# Editing a minibinder against glutathione peroxidase

Our target is glutathione peroxidase from Armatimonadota.

Target sequence: MSMSCLFFAASLLAGLSSSAGEVDLDKPIYQFTMNTIEEQSLPLLTYKGKVLMVVNVASYCGLTPQYESLQAIHEKFKDRGLIVLGFPANQFNNQEPGSNEEIKEFCTQKYGVSFPMFSKIVVKGEGIHPLYQWLIGKTDRKDIEWNFAKFIVSRDGTKAWRFPSRTKPDAHEVLKVIEQQLG

Starting binder: MKKRLKSRPELFEENGVEGFAVYDRDGEKILRSDFDPDEELTPERLKHVRFIQEFLDELDEREDAQ

A model of the two together, with the target as the first chain:
């Protein structure tokens, strides 16, 4: 019996325990660490105490002009503690085929986006990111239907409200939840 | 990504509604206008189509320069 074999098994178990699609709906959104669009690791705990607007985005969508409303929401509410988080995703008609660099360039140059953008993730189907499993699980348990689905997350990261893709970020019902959560 | 996409905007008419689509070099559709006559190519959508066209042209120019 070789003593060296036990050491290997412990390392493999530690490497698989938390990242491979396991999500805890009883924990806040801060359980997740995401990669920024510049490909840097960023724990969402960094945003603790902020009201979050989480949106899956795409550059070549008919709804992409919603970037203007998202940017306006960011500017209007940032000093009151709202932050918009954009997650590029390519599961809807291949409308986000570009690299993270190309996506960042497009939204910055054409739409003046200055809110945090993240590395492209999967938001529907095989390989869905645990963040989106959490967002769906905290709301209506329905798949993301299209680009620009929106979630608002409470300041303590424990509750979420979901809005469909075709609901504008500045719609009355969205603003109502933003105001309620900002307090 | 080994190869940059090169897209061509194309106008089309479908069921009496004039629309707009963008295709990559492989013929995959990236964007199309709505087919709802009341949601035609608004100034907002035309601006976005222009942004896409300009951006894709810029990317193609970089690829051709390499």
């Amino acid at each position: 019996m070789s003593m060296s074999c036990l050491f290997f098994a412990a390392s493999l178990l530690a490497g698989l325990s938390s990242s491979a699609g396991e999500v805890d709906l009883d924990k806040p959104i801060y359980q997740f660490t995401m990669n920024t669009i510049e490909e840097q690791s960023l724990p969402l705990l960094t945003y603790k105490g902020k009201v979050l607007m989480v949106v899956n985005v795409a550059s070549y969508c008919g709804l992409t002009p919603q970037y203007e409303s998202l940017q306006a929401i960011h500017e209007k509410f940032k000093d009151r503690g709202l932050i918009v988080l954009g997650f590029p995703a390519n599961q809807f008609n291949n409308q986000e085929p570009g690299s993270n660099e190309e996506i960042k360039e497009f939204c910055t140059q054409k739409y003046g986006v200055s809110f945090p953008m993240f590395s492209k993730i999967v938001v529907k189907g095989e390989g869905i990111h645990p963040l989106y499993q959490w967002l769906i699980g905290k709301t209506d348990r329905k798949d993301i239907e299209w680009n620009f689905a929106k979630f608002i997350v409470s300041r303590d990261g424990t509750k979420a409200w979901r809005f469909p893709s075709r609901t504008k970020p500045d719609a009355h019902e969205v603003l109502k939840v933003i105001e309620q959560q900002l307090g | 990504m080994k190869k940059r996409l090169k897209s061509r905007p194309e106008l089309f008419e479908e069921n009496g509604v004039e629309g707009f689509a963008v295709y990559d070099r492989d013929g995959e559709k990236i964007l199309r206008s709505d087919f709802d006559p009341d949601e035609e190519l608004t100034p907002e959508r035309l601006k976005h189509v222009r942004f896409i066209q300009e951006f894709l042209d810029e990317l193609d120019e970089r690829e051709d320069a390499q």

Every structure and outcome here comes from computation, and none from an assay.

## Mutant 1: A21V

Owing to A21V, the complex is predicted to strengthen. Position 21 lies on the binder's second strand, where neither alanine nor valine steadily touches the target. But look nearby: binder F20 now rests against target Y60 and C61, and binder I30 gains a backbone hydrogen bond to target N94. Valine favors strands, so perhaps it steadies the sheet. We carry A21V forward.

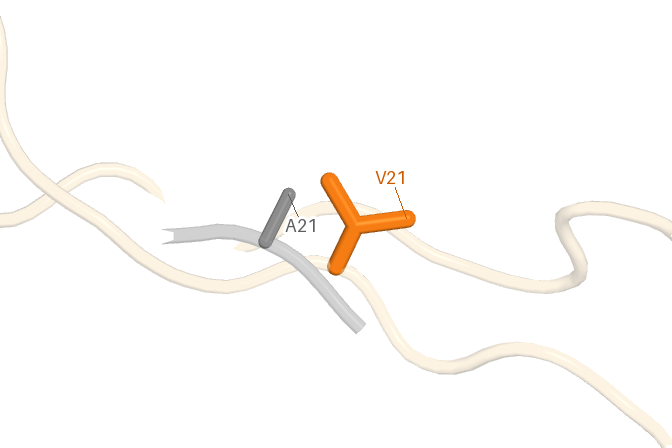
A21V, with the old side chain gray and the new orange; target residues, blue elsewhere, are too distant to draw. Each close-up shows one of several predicted models, with close polar atoms joined by dashes; the description keeps to bonds found in a majority of the models.

## Mutant 2: E44D, H48F, R62S

The E44D, H48F, R62S mutant is predicted to bind far worse. In the binder's helix, E44 normally touches target P65, R62 pairs with target E105, and H48 hydrogen-bonds to target Y111 and the backbone of S59 and C61. Now no reliable pose emerges. Phenylalanine cannot make histidine's hydrogen bonds, though any of these edits could contribute.

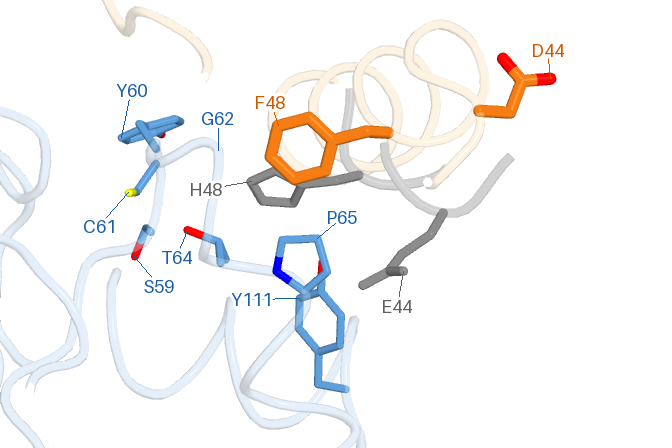
H48F and E44D, with target S59, C61, P65 and Y111.

## Mutant 3: E54K

It would seem that E54K leaves predicted affinity much lower. This helix glutamate forms a salt bridge with target K110, and with lysine there, the binder cannot be placed confidently. Losing the bridge is a plausible cause, and facing positive charges may add to the cost.

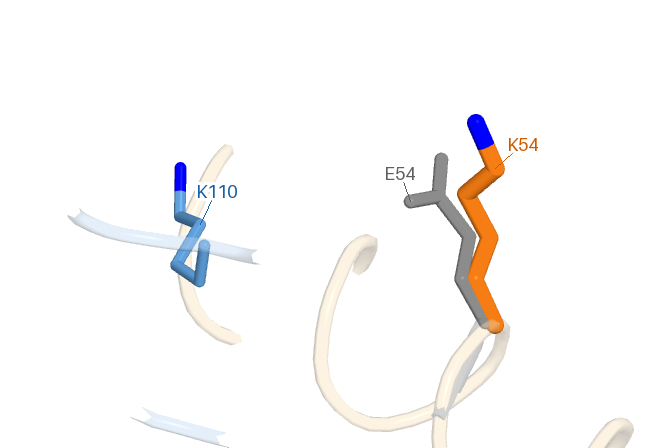
E54K beside target K110.

## Mutant 4: F20L, H48M, F51Y

When F20L, H48M and F51Y are modeled, the complex is greatly destabilized. Beforehand, binder F20 covers target Y60 and C61, binder H48 supplies its hydrogen bonds, and binder F51 lies against target F106, K110 and Y111. Afterward, we have no trustworthy arrangement to inspect. We might suspect the lost histidine again, but cannot separate the edits.

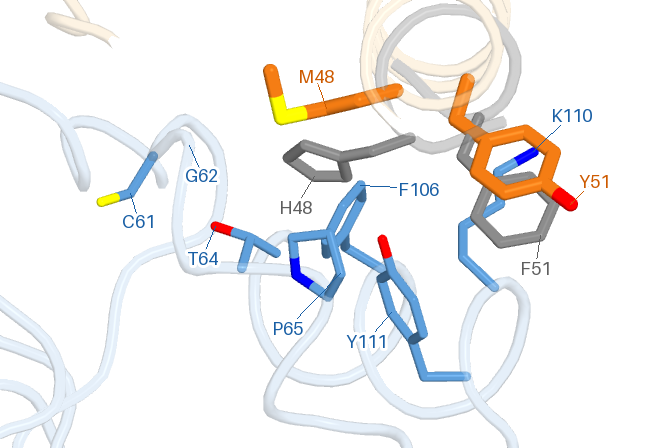
H48M and F51Y, with target C61, F106, K110 and Y111.

## Mutant 5: F20M, E54Y, R62L

The F20M, E54Y, R62L mutant is expected to bind much less avidly than the best design so far. It gives up the ring against target Y60 and C61, along with the charges that pair with target K110 and E105, and its docking becomes uncertain. Mutant 3 suggests that losing binder E54 could be part of the reason.

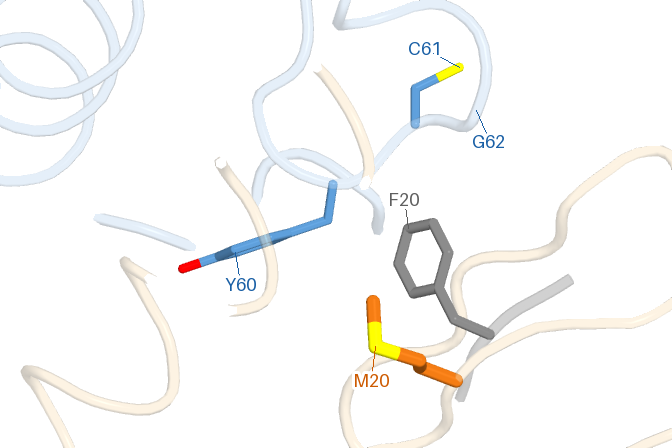
F20M laid onto the earlier pose, with target Y60, C61 and G62.

## Mutant 6: K47H, H48V, R62N

Owing to K47H, H48V and R62N together, the modeled complex weakens sharply. Binder K47 and R62 ordinarily bridge to target E68 and E105, and their replacements are shorter and largely uncharged. Valine, meanwhile, cannot reproduce the side-chain hydrogen bonds of binder H48. No convincing pose remains, possibly because so much polar pairing goes at once.

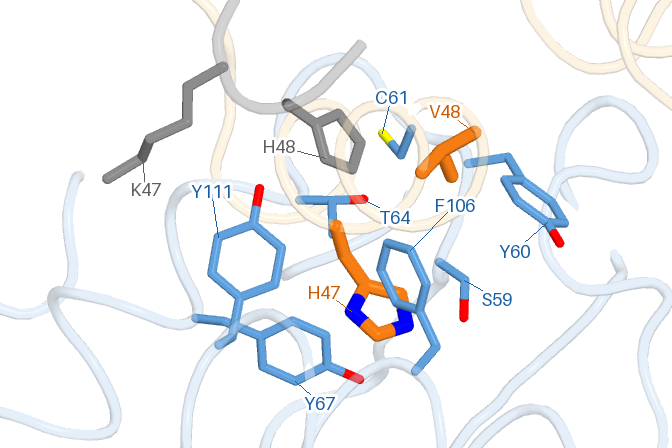
H48V and K47H laid onto the earlier pose, with target S59, C61, T64 and Y111.

## Mutant 7: F35N

The F35N mutant binds far worse in the prediction. This binder loop phenylalanine sits on target G62, whereas asparagine finds no steady partner. The pose shifts, binder F20 leaves target Y60 and C61, and binder L31 leaves target P97. Glycine exposes backbone that a flat ring can cover, which may help hold the sheet in position.

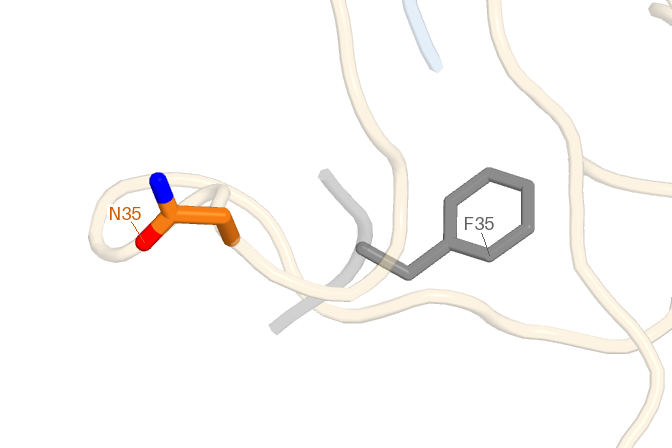
F35N, with the old binder laid onto the new pose and no target residue near enough to draw.

## Mutant 8: K47R

It would seem that K47R leaves computed affinity higher. Both side chains reach from the binder's helix to form a salt bridge with target E68, and elsewhere binder F55 loses contact with target K110. Arginine's broad charged group may simply engage the carboxylate better. We keep K47R alongside A21V.

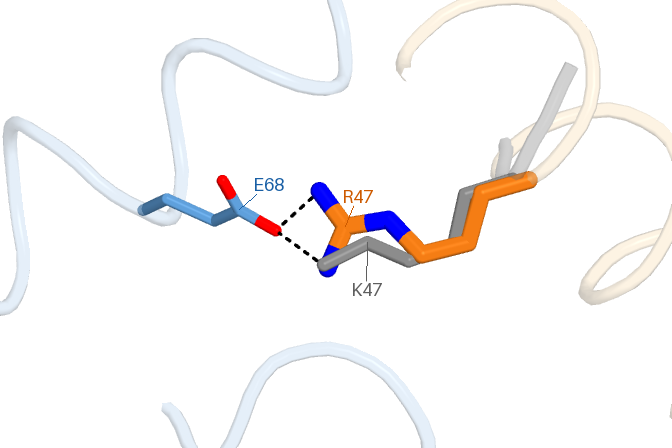
K47R beside target E68.

## Mutant 9: D36E, F51Y, D60N

When D36E, F51Y and D60N are modeled, the complex is stabilized. In a binder loop, the longer E36 keeps the salt bridge to target R166 and also packs against it. In the helix, Y51 retains phenylalanine's contacts with target F106, K110 and Y111, while binder position 60 still has no steady partner.

Elsewhere, binder K2 gains a salt bridge to target E102 and binder L31 reaches target Q95, although binder E63 comes near the like-charged target E102. We cannot credit any single edit, and all three go forward.

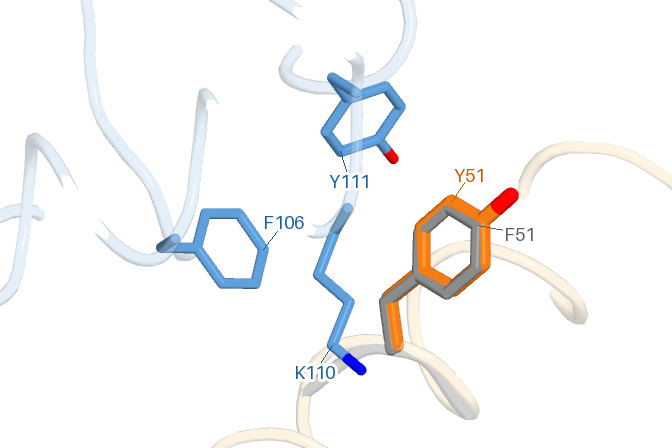
F51Y with target F106, K110 and Y111.

## Mutant 10: R32Q

The R32Q mutant is expected to bind much less avidly than the best design so far. This position on the binder's third strand keeps its backbone hydrogen bond to target Q95. However, binder K2 and E63 move away from target E102, and binder L31 from target Q95. Arginine may support the interface indirectly, since its own contact doesn't explain the drop.

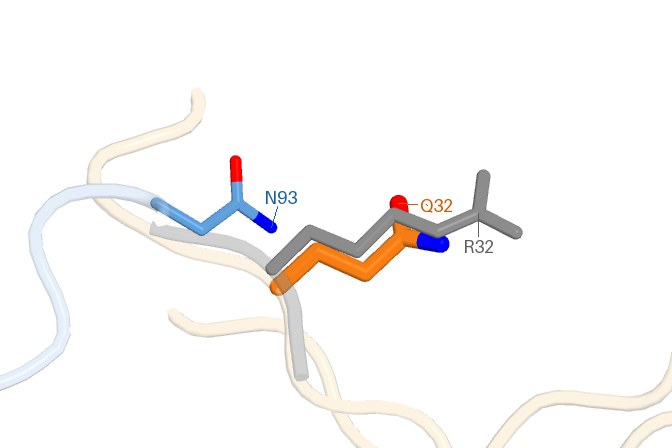
R32Q beside target N93.

## Mutant 11: L5V, E18Q, R32Q

With L5V, E18Q and R32Q, the predicted complex weakens greatly. Shortening binder loop residue L5 removes its contact with target Y60, and strand position 18 stays out of steady contact. Binder Q32 makes backbone hydrogen bonds to target N93 as well as Q95, but binder K2 loses its bridge. R32Q alone is already costly, so we learn little about the other edits.

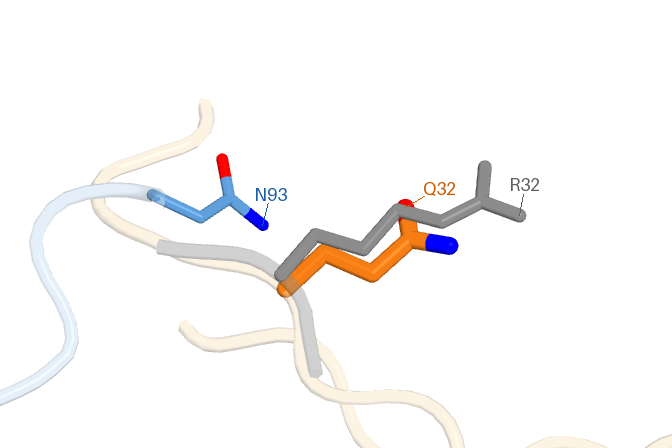
R32Q in this combination, with target N93.

## Mutant 12: E28K

The E28K mutant is computed to bind far worse. We have reversed a charge in a binder loop, yet neither side chain steadily touches the target. The contacts don't explain this result.

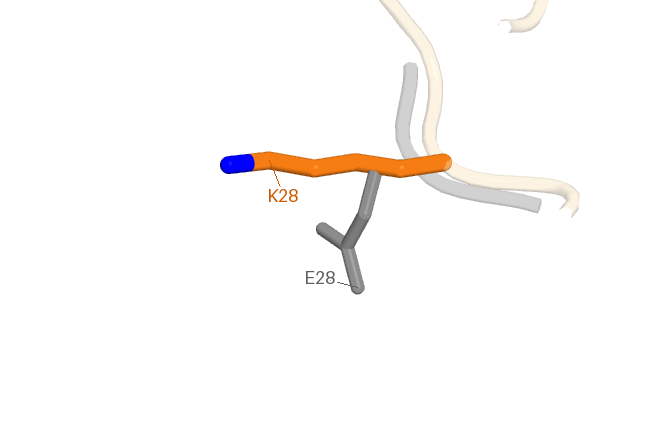
E28K, with no target residue close enough to draw.

## Mutant 13: F55D, L56P, L59G

It would seem that F55D, L56P and L59G leave predicted affinity far lower. Originally, binder F55 lies across target E102, E105 and F106, binder L56 grazes target Y60, and binder L59 meets target E102. The mutant has no dependable pose. Aspartate would face acidic neighbors, and proline and glycine both tend to disrupt helices, so several causes are plausible.

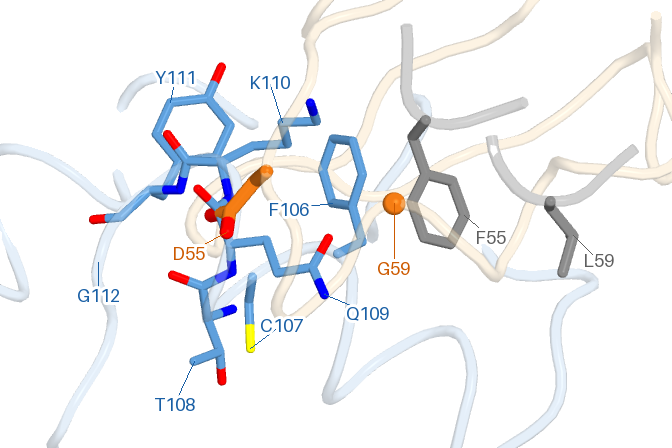
F55D and L59G laid onto the earlier pose, with target F106, Q109, K110 and Y111.

## Mutant 14: R45T

When R45T is modeled, the complex is destabilized. The helix arginine has no steady target partner, and threonine only brushes target G62. Elsewhere, binder S33 loses its packing against target C61, and binder K2 and E63 part from target E102. Threonine suits helices less well, so the effect may travel through the binder's shape.

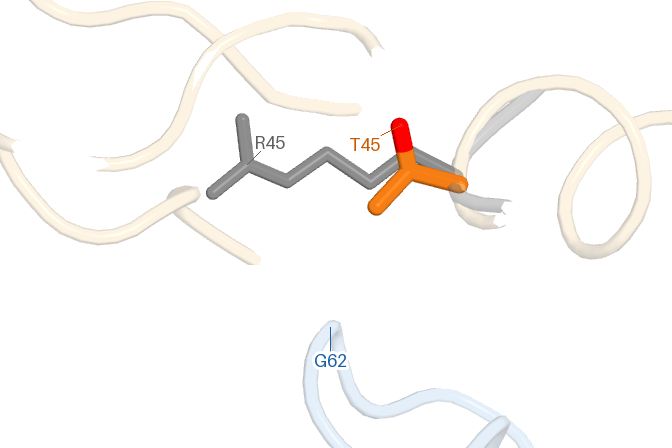
R45T near target G62.

## Mutant 15: E40A

The E40A mutant is predicted to bind less avidly than the best design so far. Neither residue at this helix position holds onto the target, but binder K2 and E63 again withdraw from target E102. Losing the K2 salt bridge may matter, though the contacts don't show how the edit causes that.

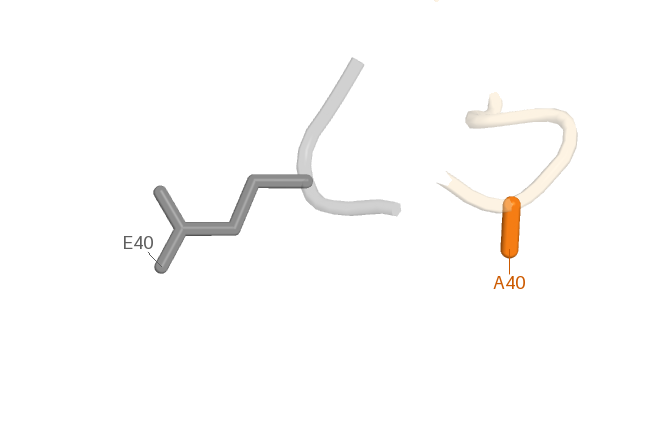
E40A, with the old binder laid onto the new pose and no target residue within drawing range.

## Mutant 16: S33Y, F35P, I52M

Owing to S33Y, F35P and I52M, the computed complex weakens considerably. On the binder's third strand, S33 hydrogen-bonds to the backbone of target Y60 and touches C61; tyrosine instead lies on target G62, which binder position 35 abandons. In the helix, M52 keeps isoleucine's contact with target Y60 but loses F106.

Binder F55 and L56 gain packing against target K110 and Y60, respectively, while binder I30 and L31 release target N94 and binder E36 loses its bridge to target R166. Those losses apparently outweigh the gains.

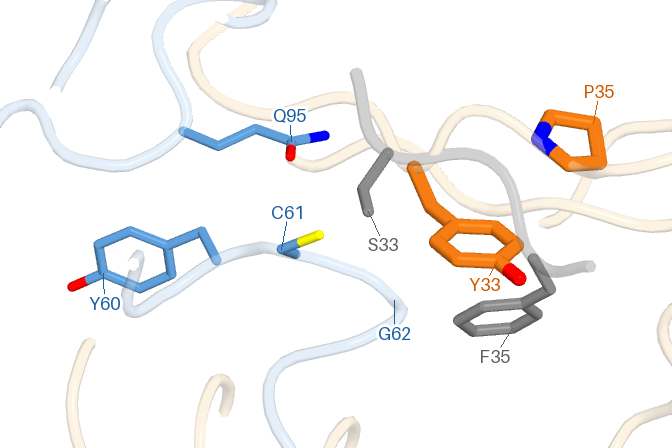
S33Y and F35P with target Y60, C61, G62 and Q95.

## Mutant 17: I52D

The I52D mutant is predicted to bind far worse. This helix isoleucine nestles against target Y60 and F106, and with aspartate the binder finds no credible placement. Presumably, burying a charge beside those aromatic rings is too costly.

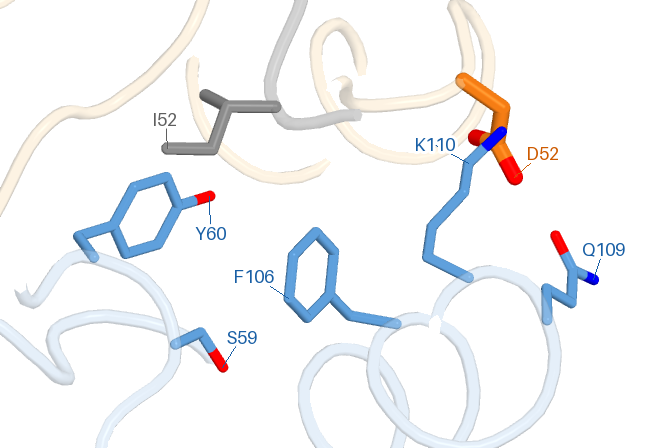
I52D laid onto the earlier pose, with target S59, Y60, F106 and K110.

## Mutant 18: E54N

It would seem that E54N leaves modeled affinity much lower. Neutral asparagine cannot replace the helix glutamate's salt bridge to target K110, and the pose becomes unreliable. Recall mutant 3: removing the charge and reversing it both hurt, which suggests that the bridge itself matters.

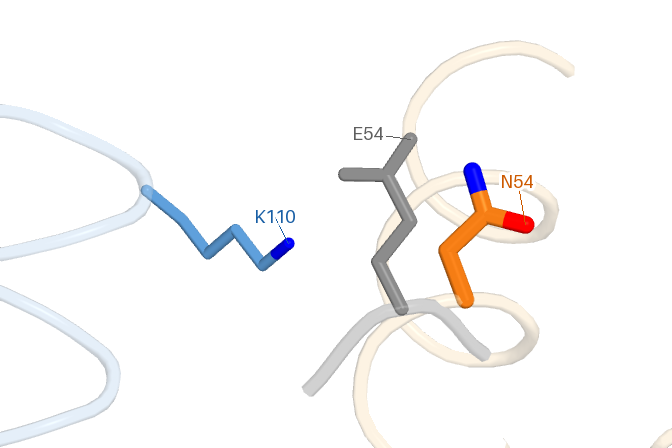
E54N beside target K110.

## What this target wants

Our best design is mutant 9, carrying A21V, D36E, K47R, F51Y and D60N. It is predicted to bind far better than the starting design, with a confidently modeled interface.

Final binder: MKKRLKSRPELFEENGVEGFVVYDRDGEKILRSDFEPDEELTPERLRHVRYIQEFLDELNEREDAQ

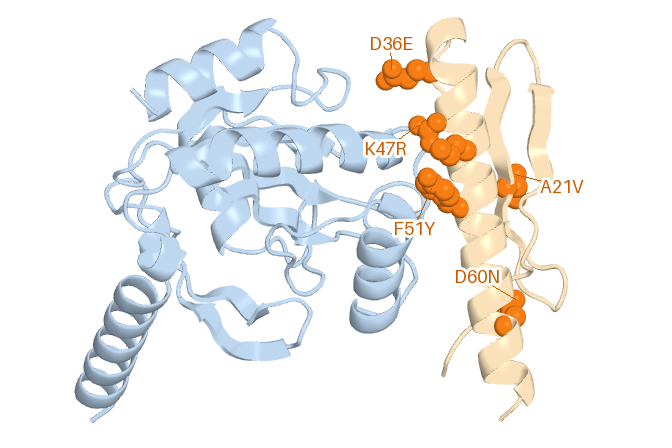
The whole final complex, target pale blue and binder pale orange, with side chains that differ from the start as orange spheres.

So what do the predictions favor? First, a binder helix with hydrophobic or aromatic side chains at 51, 52 and 55, covering target Y60, F106 and Y111. Beside them, binder H48 both packs and hydrogen-bonds. Every mutant replacing it fares badly, although each carries other edits too.

Second, they favor complementary charges around that patch. The clearest cases are binder E54 against target K110 and binder R47 against target E68. Binder E36, R62 and K2 also pair with target R166, E105 and E102, respectively, though none is tested alone.

Third, they favor a sheet seated against the target's loops, with valine at binder position 21, nonpolar F20 and L31 against target Y60, and backbone hydrogen bonds from binder I30 and R32 to target N94 and Q95. Next to these, the binder has a small hydrogen-bonding serine at 33 and a ring at 35 over target G62.

The predictions discourage an acid at binder position 52, losing the acid at 54, and probably helix breakers along the contact face. They also warn against treating binder E28, R32, E40 and R45 as freely replaceable: a side chain can matter without steadily touching the target.